The target is hydroxyacylglutathione hydrolase from Pseudomonadota: MSNLRIEPVLCRAGTMDNYAWLLTDEETGQSAVVDPSEAAPIIARCKELGIKPQYIFNTHHHYDHTDANLELKALYGAQVVGGAADLNRIPGIDIGLNDGDTFSLGSSRAEIIRADGHTIGHILWYFPEAKALFTGDTLFNLCIGGLFEGSAEQMFATLNKIKELPNDVKFYPGHEYTIHGIGFAQYFNPNSQLLKQYVEEAMGKIKQGKPVAPVTLGLEKHCNPYLQAVTPASLNKLCSM

The starting binder is a minibinder: MEFEFPNFEFTEEDFQKFMEAYREFMELQRRLYGGGGDPATSEEYREVRRRMRRFFEEYYDSQRR

Modelled complex:
């Protein structure tokens, strides 16, 4: 039984709207930050919560997910953990992990999933007992990340790995990009009552300045047109629009 | 909270208006990550993101009338 507390920190607010995710293993008190985009709001939130992260978990090398790595490492003595394919690109990286490797935050165990597509070497952080998946820029609410280094075939394979995970897993993306996905989702599935409810709740949260994430993978599978693509060619068509 | 969800019909014209802003956002992403041309600035991101939000805010408000 996992007692993983997960708190959002909005970074680059009003521009890229990055989420850093603060993780606390409540059994041991060990903590980490996923994709620290901007140091100041993360430090402020850590102070409010009384935590000092022992780890930085990166999903990929883009600088809006790593810009605070070195500052937080210097301030907290945190170790930077990322994908082994990103050893030359993630600032301050101490530990590189491969597909299928595990890493523990106290009593909370992560399984690493290689997720090529958005970048080559992107990883997902999957905590099966906590039922939590940190998706970086692979999967967002109602959309996916742009393909800057990988192919549609690689992203399709990555999305299939995500679809194999249990439906009750909640995912935690790297950005508040739901509004990018609403247009595509409504256009391709205009009669879905489940999508109407998803969009209504999402718009309400956005108006309140609250995160849309997390939602379950089960809900996302039913509503996200990119997860509903059945071939790499159909996924490529969505990504090329 | 219970909203009276309007009959949300997202027409081809609505989609193409949305797509204009989305493509601008994707160009900013390409400039930032892809290395072509000058990197996108915070103000450029802010402006495109505001336009996308305004599109849905205005659309939602018109559907509620």
């Amino acid at each position: 039984m996992s007692n993983l507390r997960i708190e959002p920190v909005l970074c680059r607010a009003g521009t890229m709207d990055n989420y850093a995710w603060l993780l606390t293993d409540e059994e041991t008190g060990q903590s980490a930050v996923v994709d620290p985009s901007e140091a100041a709001p993360i430090i402020a939130r850590c102070k409010e919560l009384g935590i000092k992260p022992q780890y930085i978990f990166n999903t990929h090398h883009h600088y809006d997910h790593t810009d605070a790595n070195l500052e937080l490492k210097a301030l907290y003595g945190a170790q930077v953990v990322g994908g082994a394919a990103d050893l030359n690109r993630i600032p301050g990286i101490d530990i590189g992990l491969n597909d299928g490797d595990t890493f523990s935050l106290g009593s909370s165990r992560a399984e690493i999933i290689r997720a090529d597509g958005h970048t080559i070497g992107h990883i997902l952080w999957y905590f099966p007992e906590a039922k939590a998946l940190f998706t970086g820029d692979t999967l967002f609410n109602l959309c996916i990340g742009g393909l800057f280094e990988g192919s549609a075939e690689q992203m399709f394979a990555t999305l299939n790995k995500i679809k194999e995970l249990p439906n009750d897993v909640k995912f935690y993306p790297g950005h508040e990009y739901t509004i990018h996905g609403i247009g595509f989702a409504q256009y391709f599935n205009p009669n879905s009552q489940l999508l109407k409810q998803y969009v209504e709740e999402a718009m309400g949260k956005i108006k309140q300045g609250k995160p849309v994430a997390p939602v379950t993978l089960g809900l996302e599978k039913h509503c996200n047109p990119y997860l509903q693509a059945v071939t790499p060619a159909s996924l490529n068509k969505l990504c090329s629009m | 909270m219970e909203f009276e969800f309007p009959n949300f019909e997202f027409t081809e014209e609505d989609f193409q208006k949305f797509m204009e802003a989305y493509r601008e956002f994707m160009e900013l992403q390409r400039r930032l990550y892809g290395g072509g041309g000058d990197p996108a600035t915070s103000e450029e991101y802010r402006e495109v993101r505001r336009r996308m939000r305004r599109f849905f805010e205005e659309y939602y408000d018109s559907q509620r009338r």

Nothing here has been tested at the bench, so every structure and every change in binding is a model's prediction.

## Candidate 1

The starting binder is the first reference, the best design so far. What does p.Phe18Tyr + p.Arg30Ala do in its first helix?

Result: The modelled interaction gets weaker. Tyr18 keeps the packing on target Gly183 and Phe184, but trades packing on His180 for a hydrogen bond to that residue's backbone. Ala30 gives up a faint touch on target Phe148, and binder Leu32 leaves target Met16 and Tyr63. The new hydrogen bond may not repay the lost packing.

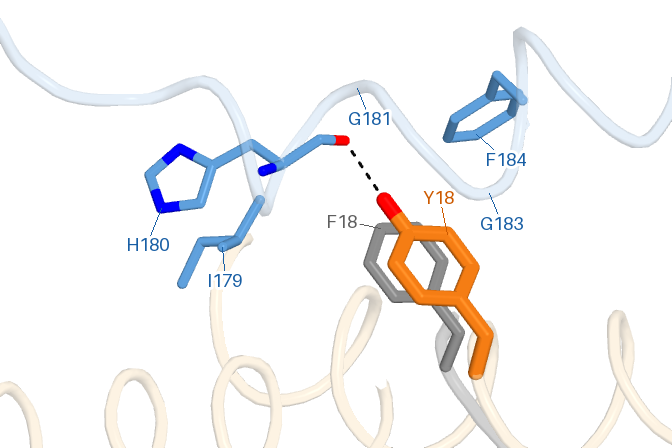
The p.Phe18Tyr swap near target His180, Gly183 and Phe184, with the old side chain gray, the new one orange and target residues blue. Dashes in these pictures mark polar contacts in a single prediction; the text goes by what most predictions agree on, which may be fewer bonds.

## Candidate 2

How does the binder respond to p.Phe8His + p.Phe15Tyr, in its opening loop and first helix?

Result: The modelled interaction becomes much weaker, and the binder can no longer be placed reliably. In the reference, Phe8 only grazes target Gln186, whereas Phe15 nestles against target Gly183, Phe184, Tyr187 and Met241. That largely nonpolar patch may have no room or partner for a hydroxyl.

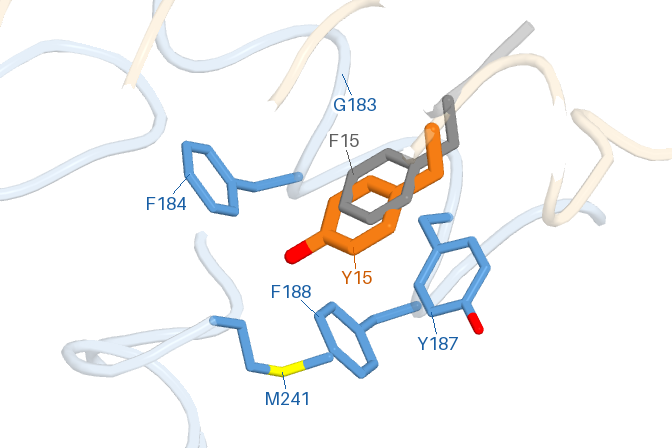
The p.Phe15Tyr swap beside target Phe184, Tyr187 and Met241.

## Candidate 3

What follows from p.Gln29Lys + p.Arg46Phe, one swap in each helix?

Result: A much weaker modelled interaction. Lys29 still lies against target Phe148, and Phe46 against target Thr15, so the local contacts do not explain it. Farther away, binder Asp38 gains a hydrogen bond to target Tyr63, but Phe18 and Tyr22 slip off target His180 and Phe10 off target Tyr187, suggesting a shifted fit.

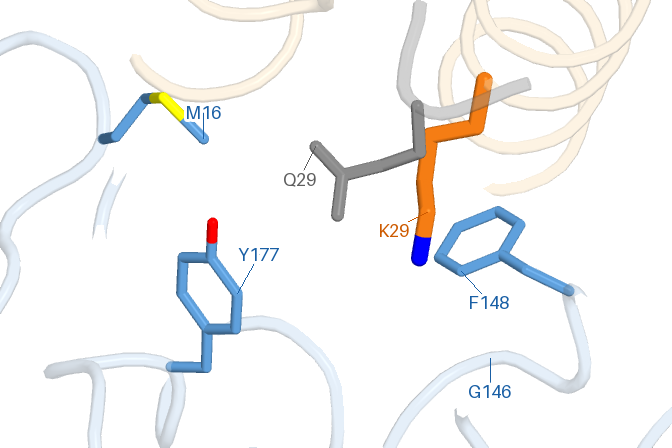
The p.Gln29Lys swap near target Phe148 and Tyr177.

## Candidate 4

Where does p.Phe8Ala + p.Phe15Ile + p.Arg23Lys leave the binder?

Result: The modelled interaction is far weaker, with no trustworthy placement. Branched isoleucine probably cannot cover target Phe184 and Tyr187 as the flat Phe15 ring does. Arg23, which hydrogen-bonds to the backbone of target Met241, is replaced along with Phe8, so the cause may be shared.

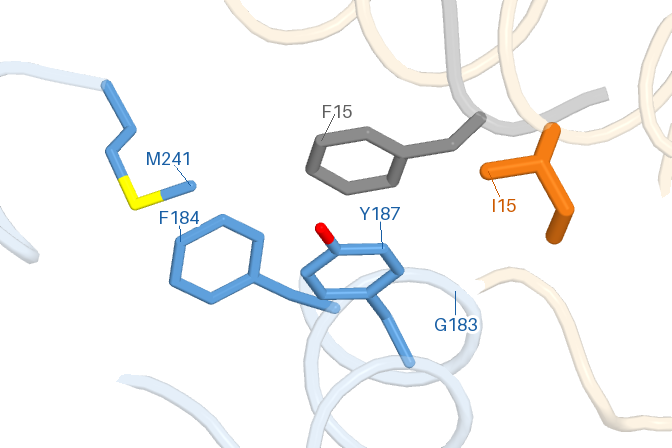
The p.Phe15Ile swap among target Gly183, Phe184, Tyr187 and Met241.

## Candidate 5

What happens with p.Arg49Lys + p.Tyr60Phe, both in the second helix?

Result: The modelled interaction weakens. Arg49 forms a salt bridge with target Asp17, packs on Tyr177 and hydrogen-bonds to His180 and the backbones of Thr15 and Glu176. Lys49 keeps only the salt bridge, probably because its amine cannot span the partners that arginine's broad guanidinium group reaches. Phe60 moves from brushing target Lys207 to packing on Val199 and Met203, apparently too little to compensate.

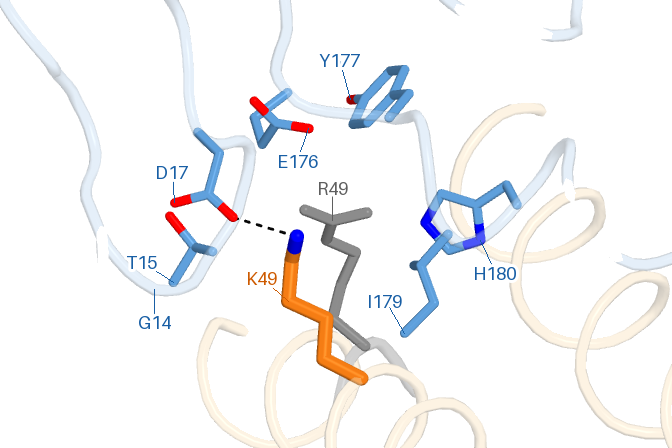
The p.Arg49Lys swap near target Thr15, Asp17, Glu176 and His180.

## Candidate 6

How does p.Phe15Asn + p.Phe25Leu + p.Arg49Lys fare across the two helices?

Result: Here the modelled interaction gets much weaker, and the binder's position is uncertain. Polar asparagine replaces the ring facing target Phe184, leucine replaces the ring on target Tyr177 and His180, and Arg49 is again missing. Each is a plausible cost, and they cannot be separated.

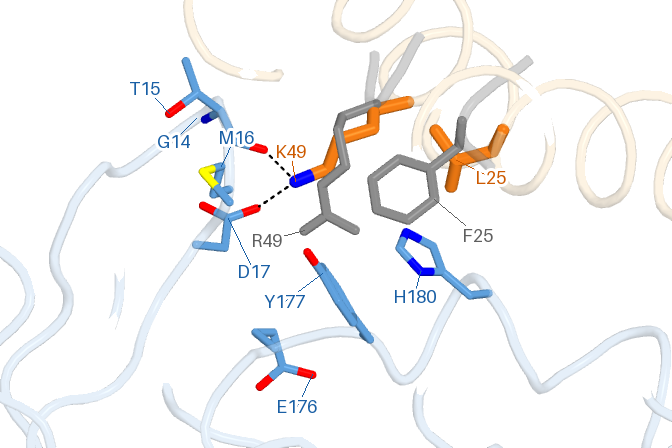
The p.Arg49Lys and p.Phe25Leu swaps around target Asp17, Tyr177 and His180.

## Candidate 7

What do the larger rings of p.Glu12Trp + p.Met26Tyr bring to the first helix?

Result: They give a weaker modelled interaction. Trp12 packs on target Tyr187 but lacks Glu12's hydrogen bond to it. Met26 skims target Gly146, and Tyr26 merely extends that light touch to Leu147 and Phe148. Binder Tyr33 also takes over from Leu32 on target Met16 and Tyr63. The extra bulk seems to buy little.

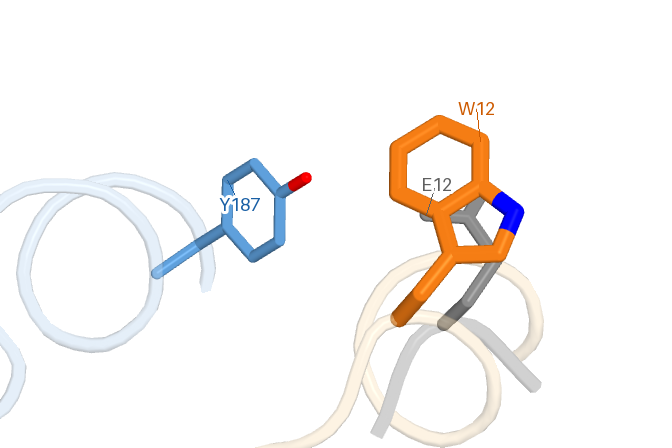
The p.Glu12Trp swap next to target Tyr187.

## Candidate 8

What is the effect of p.Phe5Glu + p.Phe25Asp + p.Arg64Lys, in the first helix and both end loops?

Result: The modelled interaction weakens sharply. Phe5 rests on target Lys196 and Glu200, whereas Glu5 moves to Gln193, perhaps repelled by Glu200. Asp25 hydrogen-bonds to target His180 but loses Phe25's packing on Tyr177. Neither residue at binder position 64 makes a lasting contact, so the lost rings are the likelier cause.

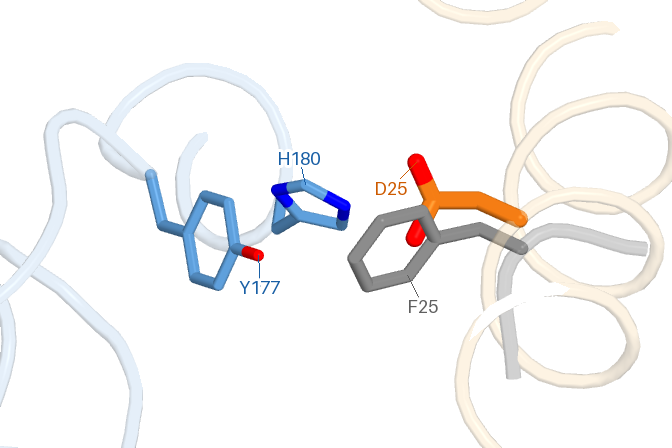
The p.Phe25Asp swap beside target Tyr177 and His180.

## Candidate 9

What comes of p.Met52Ile + p.Phe56Ile, a turn apart in the second helix?

Result: The modelled interaction gets stronger, and this candidate becomes the reference. Ile52 packs on target His180, as methionine did. Ile56 keeps target Ile179 and Ile182 while releasing Gly183 and Met203. Elsewhere, binder Arg64 gains a salt bridge with target Glu200, Tyr45 hydrogen-bonds to target Tyr177, and Phe15 leaves target Gly183. Compact nonpolar side chains may let the helix settle better, though neither swap is tested alone.

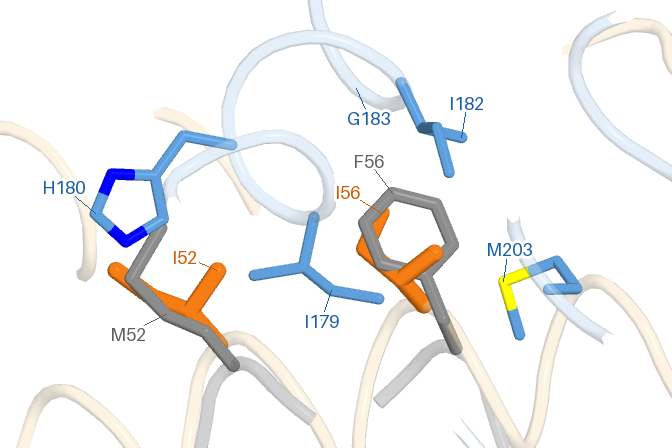
The p.Phe56Ile and p.Met52Ile swaps against target Ile179, His180 and Ile182.

## Candidate 10

With both isoleucines now in the reference, what does p.Tyr33Trp + p.Arg49Asn + p.Ile56Leu do?

Result: It makes the modelled interaction far weaker. Tyr33, in the first helix, packs on target Met16, His62, Tyr63, Asp64 and Phe148 and hydrogen-bonds to Asp64. Trp33 keeps only His62, now hydrogen-bonded, and Phe148. Short, neutral Asn49 reaches target Ile179 and His180 but loses the Asp17 salt bridge and the backbone bonds. Leu56 adds target Met203 to its packing, so positions 33 and 49 look more responsible.

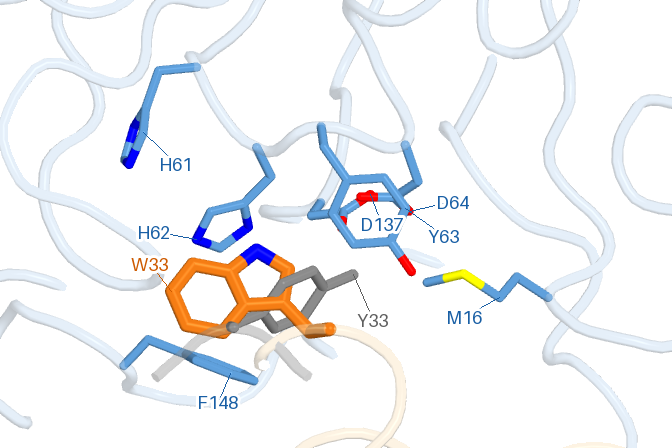
The p.Tyr33Trp swap near target His62, Asp64 and Phe148.

## Candidate 11

How does the reference take p.Phe10Tyr + p.Phe25Ile + p.Arg49Ile?

Result: Its modelled interaction becomes much weaker. In the opening loop, Tyr10 keeps target Gly183 but loses Gln186 and Tyr187. Ile25 and Ile49 both leave target Tyr177 and retain only His180. A hydrocarbon side chain at position 49 has nothing to offer target Asp17 or the nearby backbone, which probably contributes.

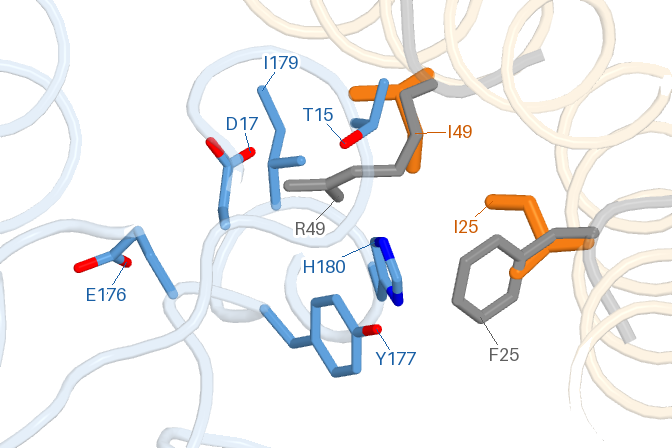
The p.Arg49Ile and p.Phe25Ile swaps near target Asp17, Tyr177 and His180.

## Candidate 12

And p.Arg49Leu + p.Ile56Phe, which returns position 56 to its starting residue?

Result: The modelled interaction weakens greatly. Phe56 regains target Gly183 and Met203, while Leu49 only packs on target His180. Binder Ile52 loses its own contact with that histidine, and Arg64 its salt bridge to target Glu200. Since the starting design accommodates Phe56, the missing polar network of Arg49 is probably the larger cost.

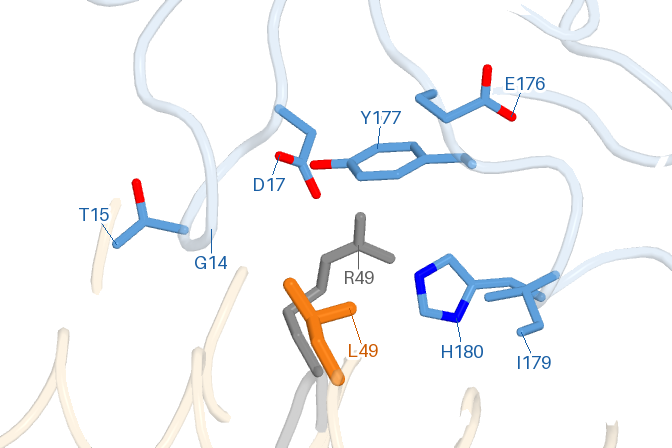
The p.Arg49Leu swap amid target Asp17, Glu176, Tyr177 and His180.

## Candidate 13

What does p.Phe10Gln + p.Phe15Leu + p.Gly37Ala change?

Result: The modelled interaction ends up far weaker. Gln10 just brushes target Tyr187, where Phe10 covered Gly183, Gln186 and Tyr187. Leu15 keeps target Tyr187 but not Phe184 or Met241, and binder Glu12 loses its hydrogen bond to that tyrosine. Between the helices, Ala37 drops a faint contact with target Tyr63. Removing neighbouring rings probably loosens this end of the interface.

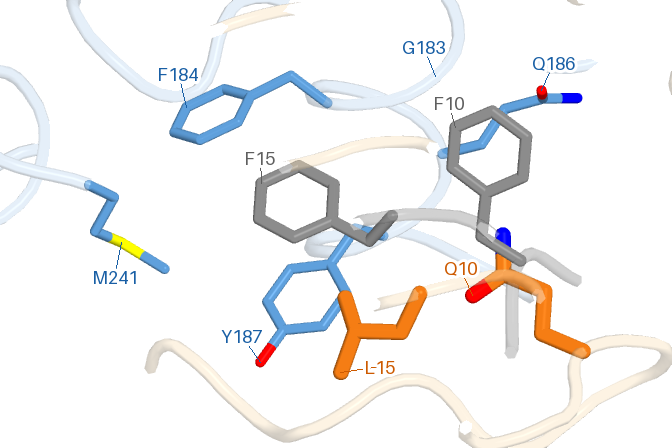
The p.Phe15Leu and p.Phe10Gln swaps near target Phe184, Gln186 and Tyr187.

## Candidate 14

What about the leucines of p.Phe8Leu + p.Phe10Leu + p.Met19Leu?

Result: The modelled interaction stays about the same, and the reference stands. Leu8 keeps target Gln186 and adds Val199, while Leu10 keeps Gly183 and Gln186 but loses Tyr187. In the first helix, Leu19 matches methionine's packing on target Phe184 and Met241. These positions seem to accept a nonpolar substitute.

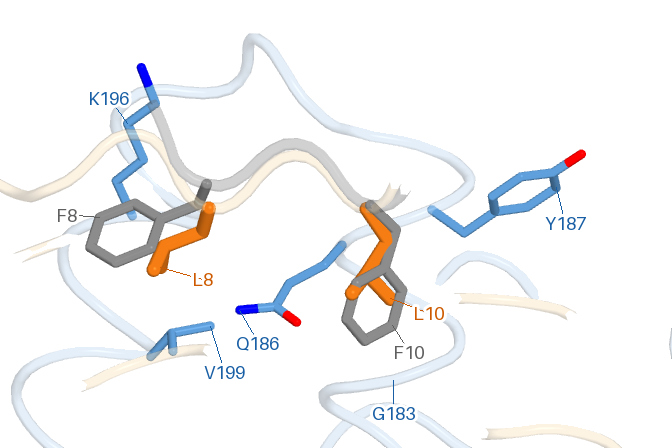
The p.Phe10Leu and p.Phe8Leu swaps by target Gly183, Gln186 and Val199.

## Candidate 15

How does p.Phe8Pro + p.Phe15Met + p.Arg30Asp turn out?

Result: The modelled interaction is much weaker. Pro8 leaves target Gln186 and only skims Pro190, and Asp30 is barely within reach of target Phe148, on which Arg30 packed. Met15 holds target Phe184 and Tyr187 but loses Met241. Binder Phe10, Glu12 and Phe18 also shed contacts, so flexible methionine may brace this region less well than a ring.

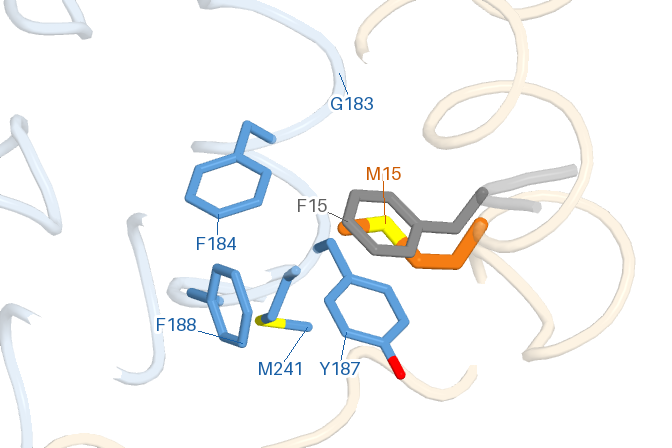
The p.Phe15Met swap facing target Phe184, Tyr187 and Met241.

## Candidate 16

What happens with p.Pro6Val + p.Gly37Ala + p.Tyr45Thr, in two loops and the second helix?

Result: The modelled interaction gets stronger, making this the new reference. Val6 lightly touches target Lys196, where proline had no steady contact, and Ala37 now packs on target Tyr63. Thr45 only grazes target Thr15, giving up tyrosine's packing on Thr15 and Met16 and its hydrogen bond to Tyr177.

The smaller residue may free its neighbour, since binder Arg46 now packs on target Gly14 and hydrogen-bonds to the Ala13 backbone. Phe8's backbone gains a hydrogen bond to target Gln186, while Arg64 loses its salt bridge. No single swap can take the credit, and Ala37 made no such contact in candidate 13.

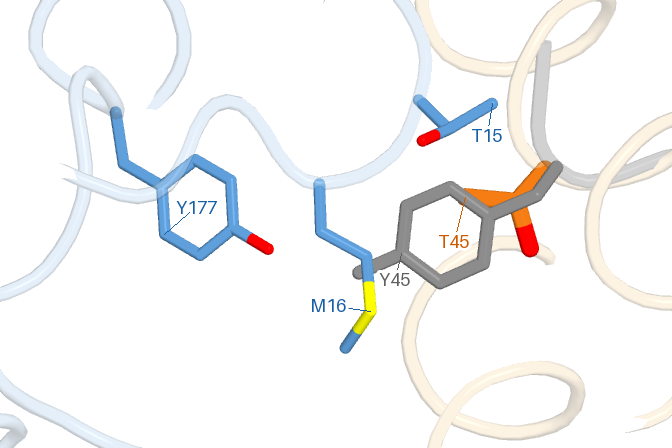
The p.Tyr45Thr swap near target Thr15, Met16 and Tyr177.

## What the predictions favor

The best design is candidate 16, which carries p.Pro6Val + p.Gly37Ala + p.Tyr45Thr + p.Met52Ile + p.Phe56Ile. Its modelled interaction is much stronger than the starting binder's, and its interface is predicted with confidence.

Its sequence is: MEFEFVNFEFTEEDFQKFMEAYREFMELQRRLYGGGADPATSEETREVRRRIRRFIEEYYDSQRR

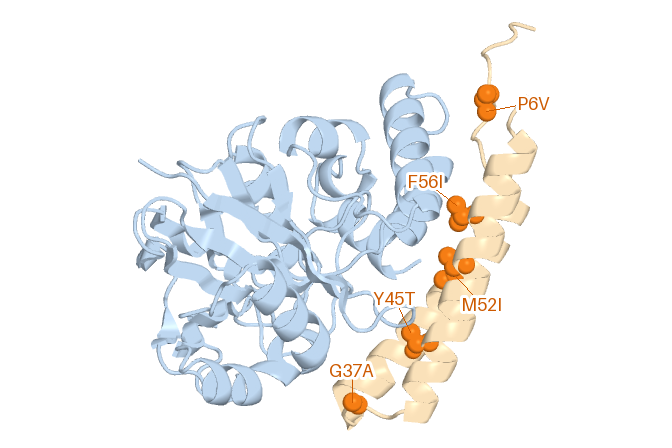
The final complex, with the target pale blue, the binder pale orange and side chains that differ from the start as orange spheres.

The predictions favor keeping binder Phe15 against target Phe184, Tyr187 and Met241, and Arg49 among target Thr15, Asp17, Glu176 and His180. Every candidate replacing either has a weaker modelled interaction, although always with other swaps present.

They also favor rings at binder positions 18, 22 and 25, over target Tyr177, His180 and Phe184. Glu12 and Tyr33 appear useful for their hydrogen bonds to target Tyr187 and Asp64. Binder positions 8, 10 and 19 suit nonpolar residues and tolerate leucine. Isoleucines at 52 and 56 fit target Ile179, His180 and Ile182, and a smaller residue can work at 45.

The changes to avoid are polar or charged replacements for the interface phenylalanines, extra bulk that costs a hydrogen bond, and lysine as a stand-in for Arg49.